# Substitutions in a minibinder against a Sulfurovum HPt domain-containing protein

The starting design was an 82-residue helical minibinder that lay with its second and third helices against its target, an HPt domain-containing protein from an unclassified Sulfurovum.

Target sequence: MSVDINALASDFGCSTDDVKVMLSEIVVSLDDIYVAIEALLGENDCGAVAELGGMVQAKINHFHIKDMDVAAASLVEAANAGNAAGCQASFASLQAVLNEVKGLI

Starting binder sequence: MLEELREEAQELLEAVKDDPLLYRRSRAVVASIEELIEDAEEAEARPGDGTAPRVYRVLVVIIRRMIRRLRRAIRDIRRRQQ

This is the structural model for those sequences.
Amino acid sequence: MSVDINALASDFGCSTDDVKVMLSEIVVSLDDIYVAIEALLGENDCGAVAELGGMVQAKINHFHIKDMDVAAASLVEAANAGNAAGCQASFASLQAVLNEVKGLI
Amino acid sequence: MLEELREEAQELLEAVKDDPLLYRRSRAVVASIEELIEDAEEAEARPGDGTAPRVYRVLVVIIRRMIRRLRRAIRDIRRRQQ
Repeated sequence: MSVDINALASDFGCSTDDVKVMLSEIVVSLDDIYVAIEALLGENDCGAVAELGGMVQAKINHFHIKDMDVAAASLVEAANAGNAAGCQASFASLQAVLNEVKGLI
Repeated sequence: MLEELREEAQELLEAVKDDPLLYRRSRAVVASIEELIEDAEEAEARPGDGTAPRVYRVLVVIIRRMIRRLRRAIRDIRRRQQ
């Protein structure tokens, strides 16, 4: 569940400062999308959650943050199945990872 | 409407092109905005999908919030540089 900035720097072959810039871009992209997902979950609109979840998957794919990738995939899967409890659990994981990222930058 | 949002984002980016650090950060936000505009265009193009109109509306709201946040961030940073 932890985001390790040194491990990411090694994986990308770049400095930790470069990783922080990349993570800042992730945070900017995701903040407003997550607010919308939270609201849609409150309305139990699984179809819209699946769509926005897919957009999250596409945005984070090339950053290789495994815990975030897993949580986004789980969210989309639960939303496609109409599984409201699964959606809530997966979204909580997404928020937790994003909060860890915010703490590192 | 989406074209107008794209133009607003580009205008913000142009306004800061004389500050390399601010430009680089603003370009990242504008790139994210442009990706969401493309997603909104795809939702707009899907006829008969029960969720597509809602997704379009939600994306427009998100895009507008991102533009407003970017504008405020640029203004705040510029004010601190004075």

The target offered a helical surface with nonpolar residues (I33, A36, L40, A48, M55) among mostly acidic ones. Binder helix 3 covered the nonpolar part with V55, L59 and I62, while binder M66 rested against target S29 and D32. Salt bridges joined binder R54 to target E43 and D45, binder R69 to target D32, binder R46 to target E51, and binder E35 to target K59.

All structures and outcomes here came from computational prediction, and none from experiment. Every substitution was made in the binder, starting from the best design so far.

## 1. R54→Y and R65→E

Together, R54→Y and R65→E were expected to lower affinity for the target. The mutant could not be placed reliably. Tyrosine removed the charge that had paired with target E43 and D45, and glutamate put an acid near target D32. Either could have hurt, and neither was kept.

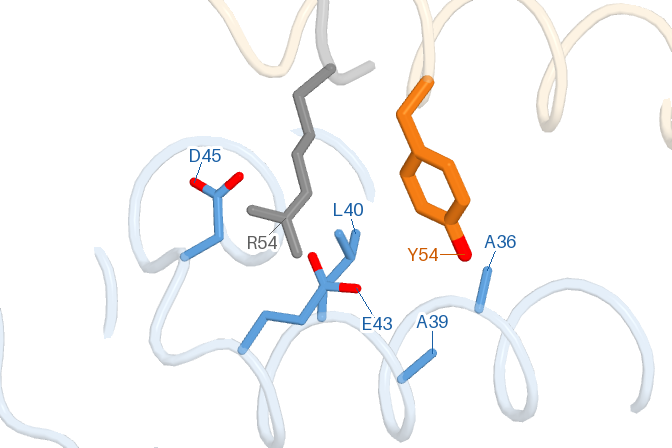
R54→Y near target L40, E43 and D45, with the old side chain in gray, the new one in orange and target residues in blue. In every panel, a dashed line is a polar contact in that particular model; the text follows the consensus of the predictions, so the two can differ.

## 2. I62→M

Given I62→M, the mutant was expected to fall short of the starting design in binding. The isoleucine, in helix 3, had rested against target D32, I33 and A36. Methionine is also nonpolar, though longer and more flexible, but the pose became too uncertain to show how it fitted. Isoleucine stayed.

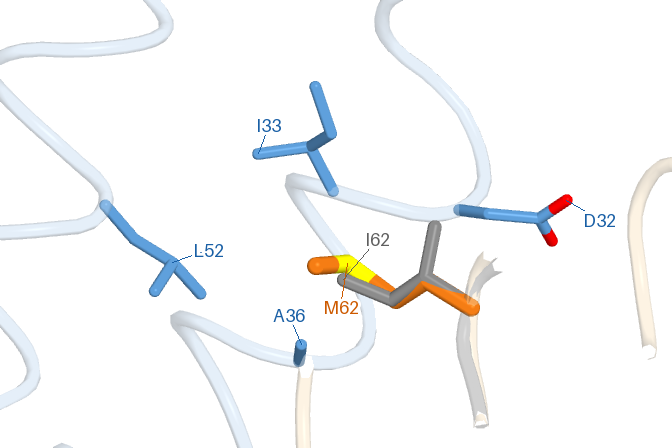
I62→M near target D32, I33, A36 and L52, with the mutant overlaid on the earlier pose.

## 3. R65→L

The R65→L mutant performed worse than the starting design in the prediction. The helix 3 arginine had only grazed target D32 and V35, yet without it no dependable pose emerged. A positive charge near the target's acids may have helped even without a salt bridge, so arginine's role could be larger than its contacts suggested. It remained in place.

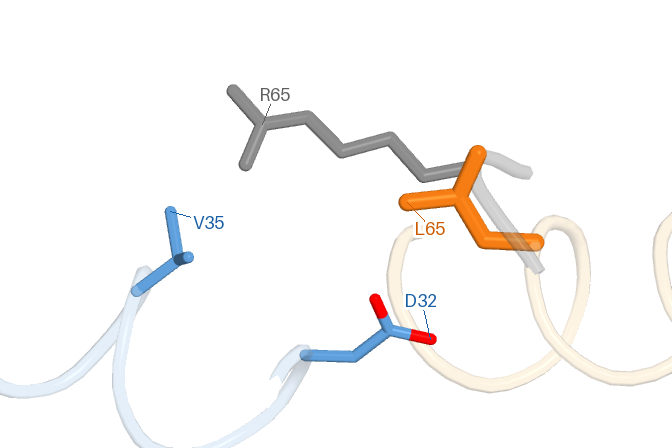
R65→L near target D32 and V35.

## 4. S32→T, D39→E, P53→A and R69→Q

Introduced together, S32→T, D39→E, P53→A and R69→Q were a predicted setback for binding. Binder R69 had formed a salt bridge with target D32, which neutral glutamine cannot do. Binder D39 had lain against target M55, while binder S32 and P53 had little or no target contact. The mutant's placement was uncertain and no single cause could be identified. All four were dropped.

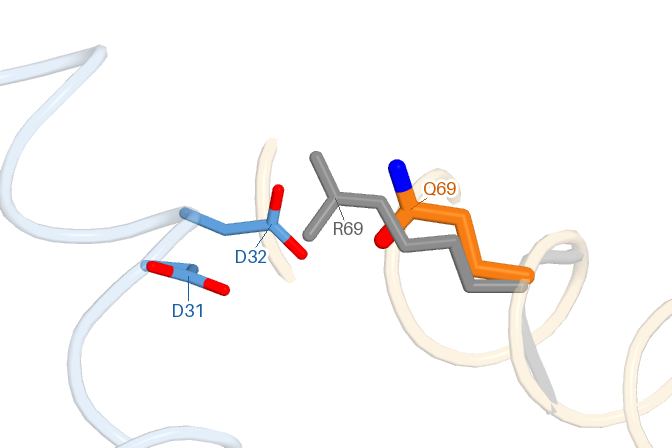
R69→Q near target D31 and D32, with the mutant superposed on the earlier pose.

## 5. M66→R

M66→R was expected to raise affinity for the target. Like the methionine, the helix 3 arginine lay against target S29 and D32, but it also formed a salt bridge with D32 and a hydrogen bond to the backbone of S29. Binder V55 gained contact with target L52 as well. A long, charged hydrogen-bond donor appeared to suit this polar spot, and the mutant became the best design so far.

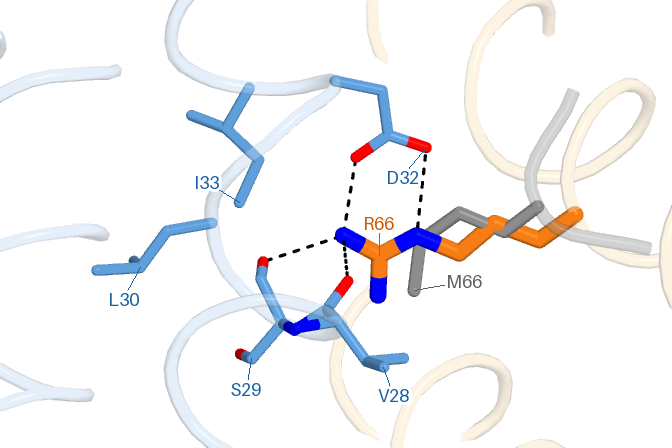
M66→R beside target V28, S29, D32 and I33.

## 6. V58→I

With V58→I, the mutant was expected to surpass the best design so far in binding. The helix 3 valine had scarcely reached target A36, L40 and L52, whereas isoleucine, one carbon larger, settled against L40. Better nonpolar filling probably outweighed the loss of some packing between binder R66 and target D32. I58 was carried forward.

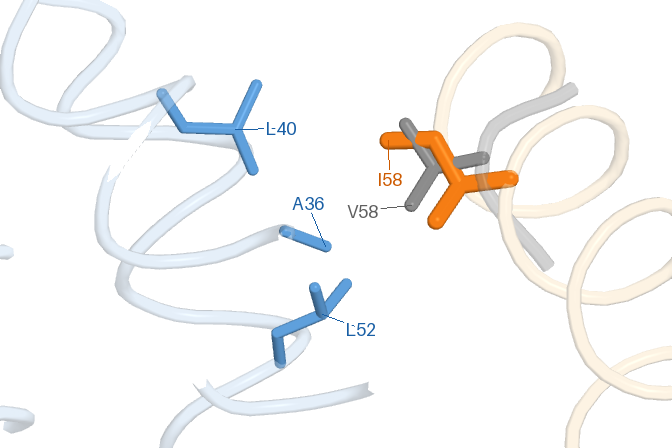
V58→I facing target A36, L40 and L52.

## 7. I62→M

Now alongside binder I58 and R66, I62→M was predicted to perform worse than the best design so far. Methionine touched target D32 and I33 just as isoleucine had, so the contacts did not explain the decline. Isoleucine was again retained.

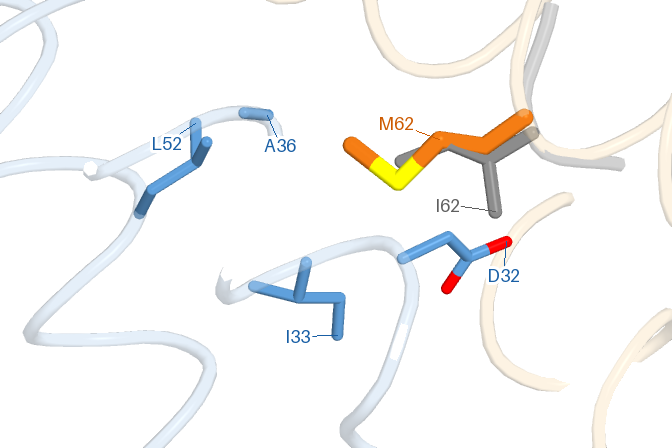
I62→M beside target D32, I33, A36 and L52.

## 8. L36→R

L36→R was a large predicted setback for binding. The helix 2 leucine had only brushed target I33 and K59, but the mutant had no reliable placement. Arginine would bring a bulky charge close to both a nonpolar side chain and a lysine, and might also disturb the binder's own packing. It was discarded.

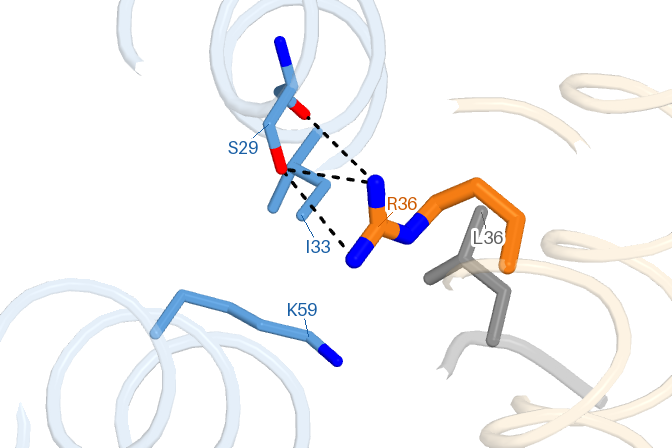
L36→R near target S29, I33 and K59.

## 9. L36→I, L59→V, R65→E and R66→S

The set L36→I, L59→V, R65→E and R66→S was expected to lower affinity sharply. Serine could not replace the salt bridge from binder R66 to target D32, and glutamate added negative charge nearby. Valine shortened the side chain that had met target M55, and isoleucine changed the branching at binder position 36. With the pose unresolved, these effects could not be separated, and none of the four was kept.

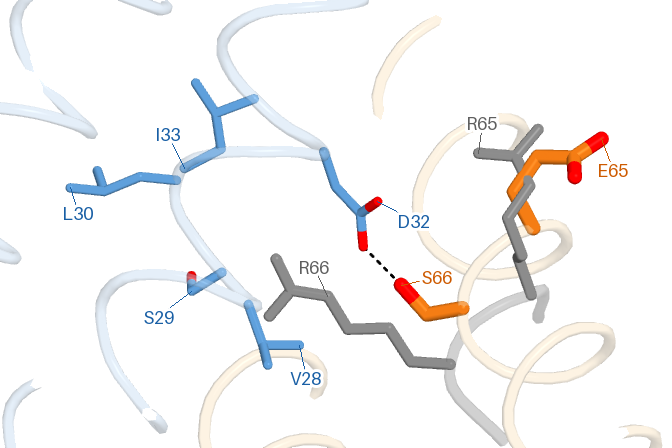
R66→S and R65→E near target V28, S29, D32 and I33.

## 10. E35→D

Given E35→D, the mutant was expected to outdo the best design so far in binding. Both acids formed a salt bridge from helix 2 to target K59. The shorter aspartate may have suited the spacing, but the contacts showed no clear reason for the gain. D35 was carried forward.

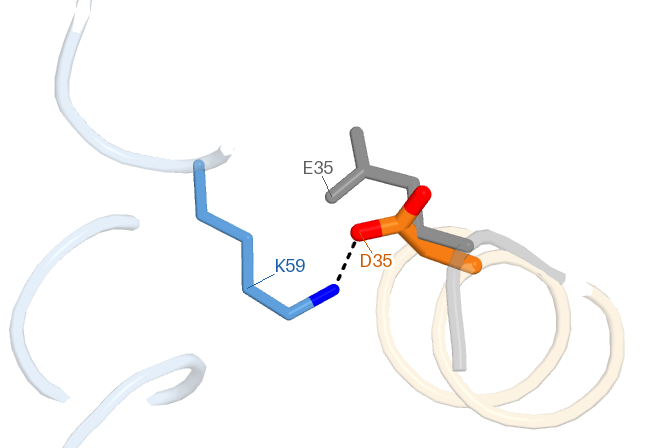
E35→D opposite target K59.

## 11. Y23→R, S32→G, D35→E and A43→L

The mutant combining Y23→R, S32→G, D35→E and A43→L, all in helix 2, performed better than the best design so far in the prediction. Leucine reached target M55, which alanine had not, and the restored glutamate kept the salt bridge to target K59. Glycine gave up faint contacts with target V28 and S29, while binder position 23 stayed off the interface.

Elsewhere, binder D49 no longer sat close to the like-charged target E51, and binder T51 lost contact with target A48. Added nonpolar contact and reduced repulsion were plausible contributors, but no substitution was isolated. All four were adopted.

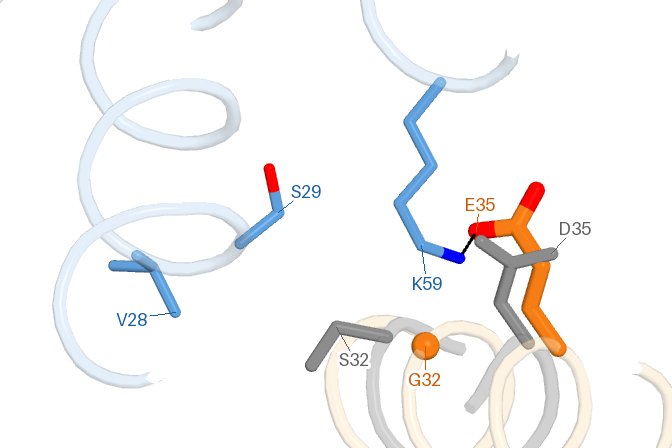
D35→E and S32→G near target V28, S29 and K59.

## 12. V29→A

V29→A was a roughly neutral change for predicted binding. Neither side chain at this helix 2 position made steady contact with the target, which probably explains the indifference. Valine was kept.

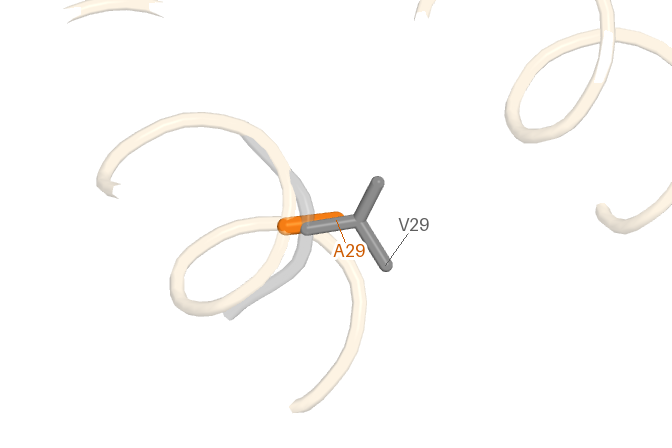
V29→A, with no target residue near enough to be drawn.

## 13. R54→K and I62→M

R54→K with I62→M was expected to raise affinity for the target. Lysine preserved the salt bridges to target E43 and D45 but gave up arginine's contact with target L40. Methionine met target D32 and I33, as isoleucine had.

I62→M alone had twice been unfavorable, but the surrounding design had since changed and R54→K was never tried alone, so neither could be credited. The contacts did not account for the gain. Both were carried forward.

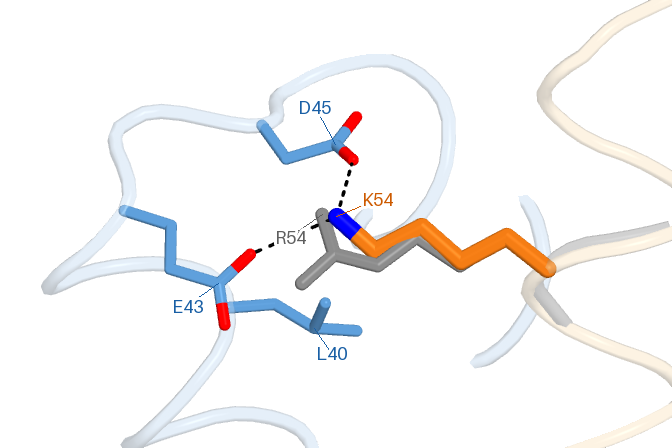
R54→K beside target L40, E43 and D45.

## 14. A28→I, R46→M, L59→I and M62→I

Given A28→I, R46→M, L59→I and M62→I, the mutant was expected to bind less well than the best design so far. The three isoleucines kept their predecessors' partners: target E25 for binder position 28, target M55 for position 59, and target D32 and I33 for position 62. In the binder's loop, methionine lost the salt bridge to target E51, although binder L43 now touched that glutamate. The missing charge pair was a plausible but unproven cause, and the set was dropped.

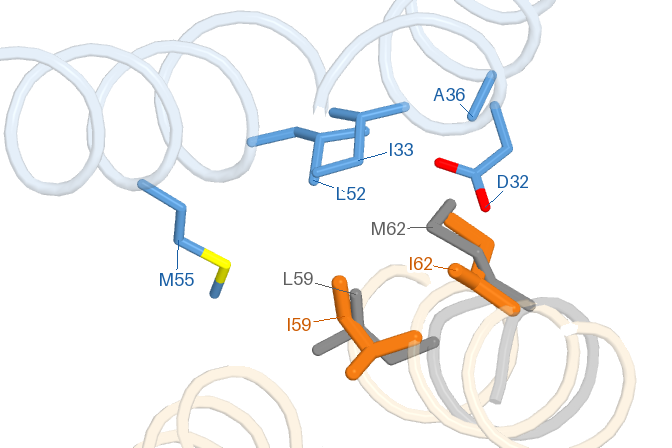
M62→I and L59→I facing target D32, I33, A36, L52 and M55.

## 15. L36→N

The L36→N mutant was predicted to perform far worse than the best design so far. Asparagine gained a hydrogen bond to target K59, but binder R66 moved its packing and backbone hydrogen bond from target S29 to V28, and binder V29 also came against target V28. Taken with L36→R, this suggested that the nonpolar leucine helped seat the helices despite its slight direct contact. Leucine stayed.

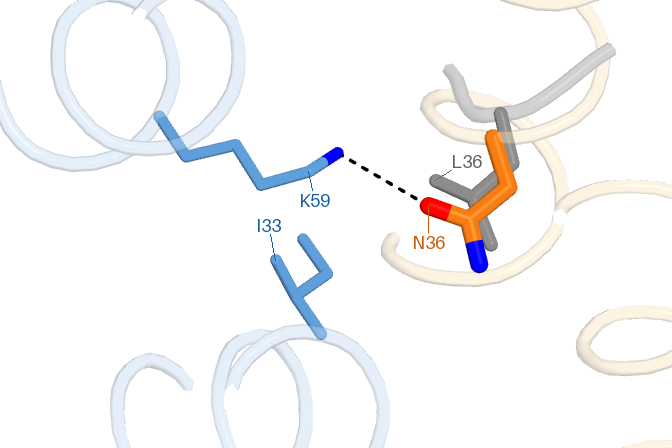
L36→N near target I33 and K59.

## 16. A28→W, E35→A, L43→R and R66→W

Introduced together, A28→W, E35→A, L43→R and R66→W were a major setback for predicted binding. The binder shifted on the target. Binder W28 met target F12 and M22 instead of E25, and binder R43 traded contact with target M55 for a salt bridge to target E51.

Binder W66 still touched target S29 but lacked arginine's hydrogen bond and its salt bridge to target D32. Target K59 lost its pairing with binder positions 35 and 39, and binder V55 left target L52. The new contacts apparently did not make up for these losses, and the mutant was set aside.

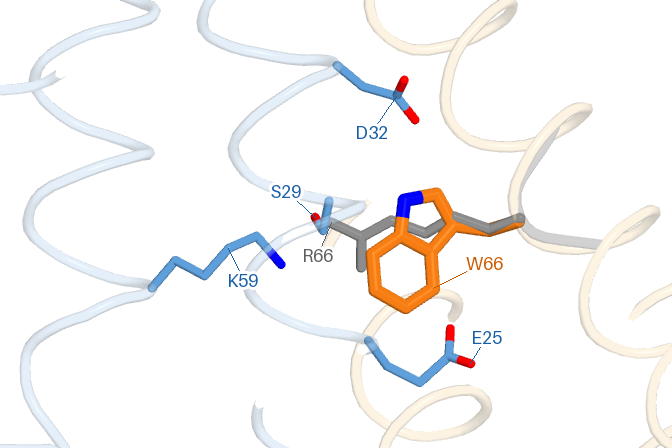
R66→W near target E25, S29, D32 and K59, with the old binder overlaid on the new pose.

## 17. L36→Y, D39→F, R46→N and M62→D

L36→Y, D39→F, R46→N and M62→D were expected to lower affinity greatly. No trustworthy pose was obtained. Phenylalanine and asparagine removed the charges paired with target K59 and E51, respectively. Aspartate placed an acid where methionine had met target D32 and I33, and tyrosine added bulk at binder position 36. Any of these could have contributed, and none was kept.

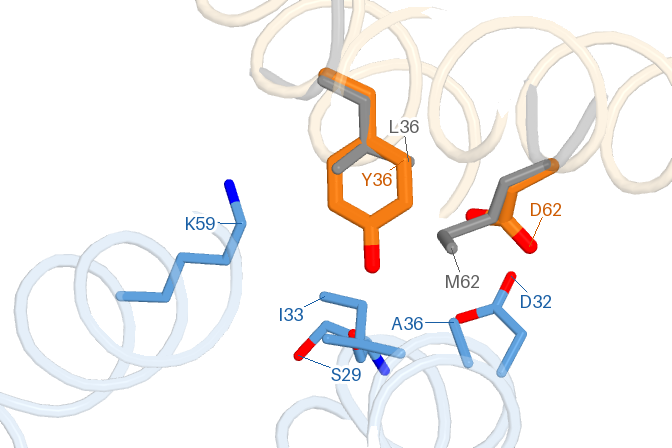
M62→D and L36→Y near target S29, D32, I33, A36 and K59, with the mutant superposed on the earlier pose.

## The final design and what the target favored

The best design overall was mutant 13, which differed from the start by Y23→R, S32→G, A43→L, R54→K, V58→I, I62→M and M66→R. It was predicted to bind far better than the starting design, with a confidently modelled interface.

Final binder sequence: MLEELREEAQELLEAVKDDPLLRRRSRAVVAGIEELIEDAEELEARPGDGTAPKVYRILVVMIRRRIRRLRRAIRDIRRRQQ

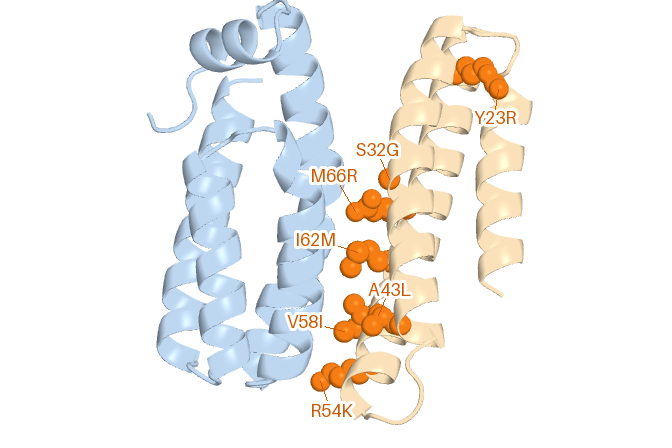
The final complex, with the target in pale blue, the binder in pale orange and side chains that differ from the start as orange spheres.

The predictions favored a nonpolar center. Binder V55 covered target A48, E51 and L52, binder I58 reached target L40, binder L43 and L59 met target M55, and binder M62 lay against target D32 and I33. Isoleucine was preferred to valine at position 58, whereas methionine at position 62 appeared to depend on its context.

Around that center, the predictions favored complementary charges. The clearest case was binder R66, which engaged target D32 and the backbone of target S29. Binder position 54 carried lysine or arginine toward target E43 and D45, and binder R46 paired with target E51. Acids at binder positions 35 and 39 faced target K59.

The predictions argued against removing these charges or adding acids near target D32, although that evidence came from combined substitutions. They also favored keeping binder L36 and R65, since replacing either alone weakened predicted binding despite their slight contact with the target.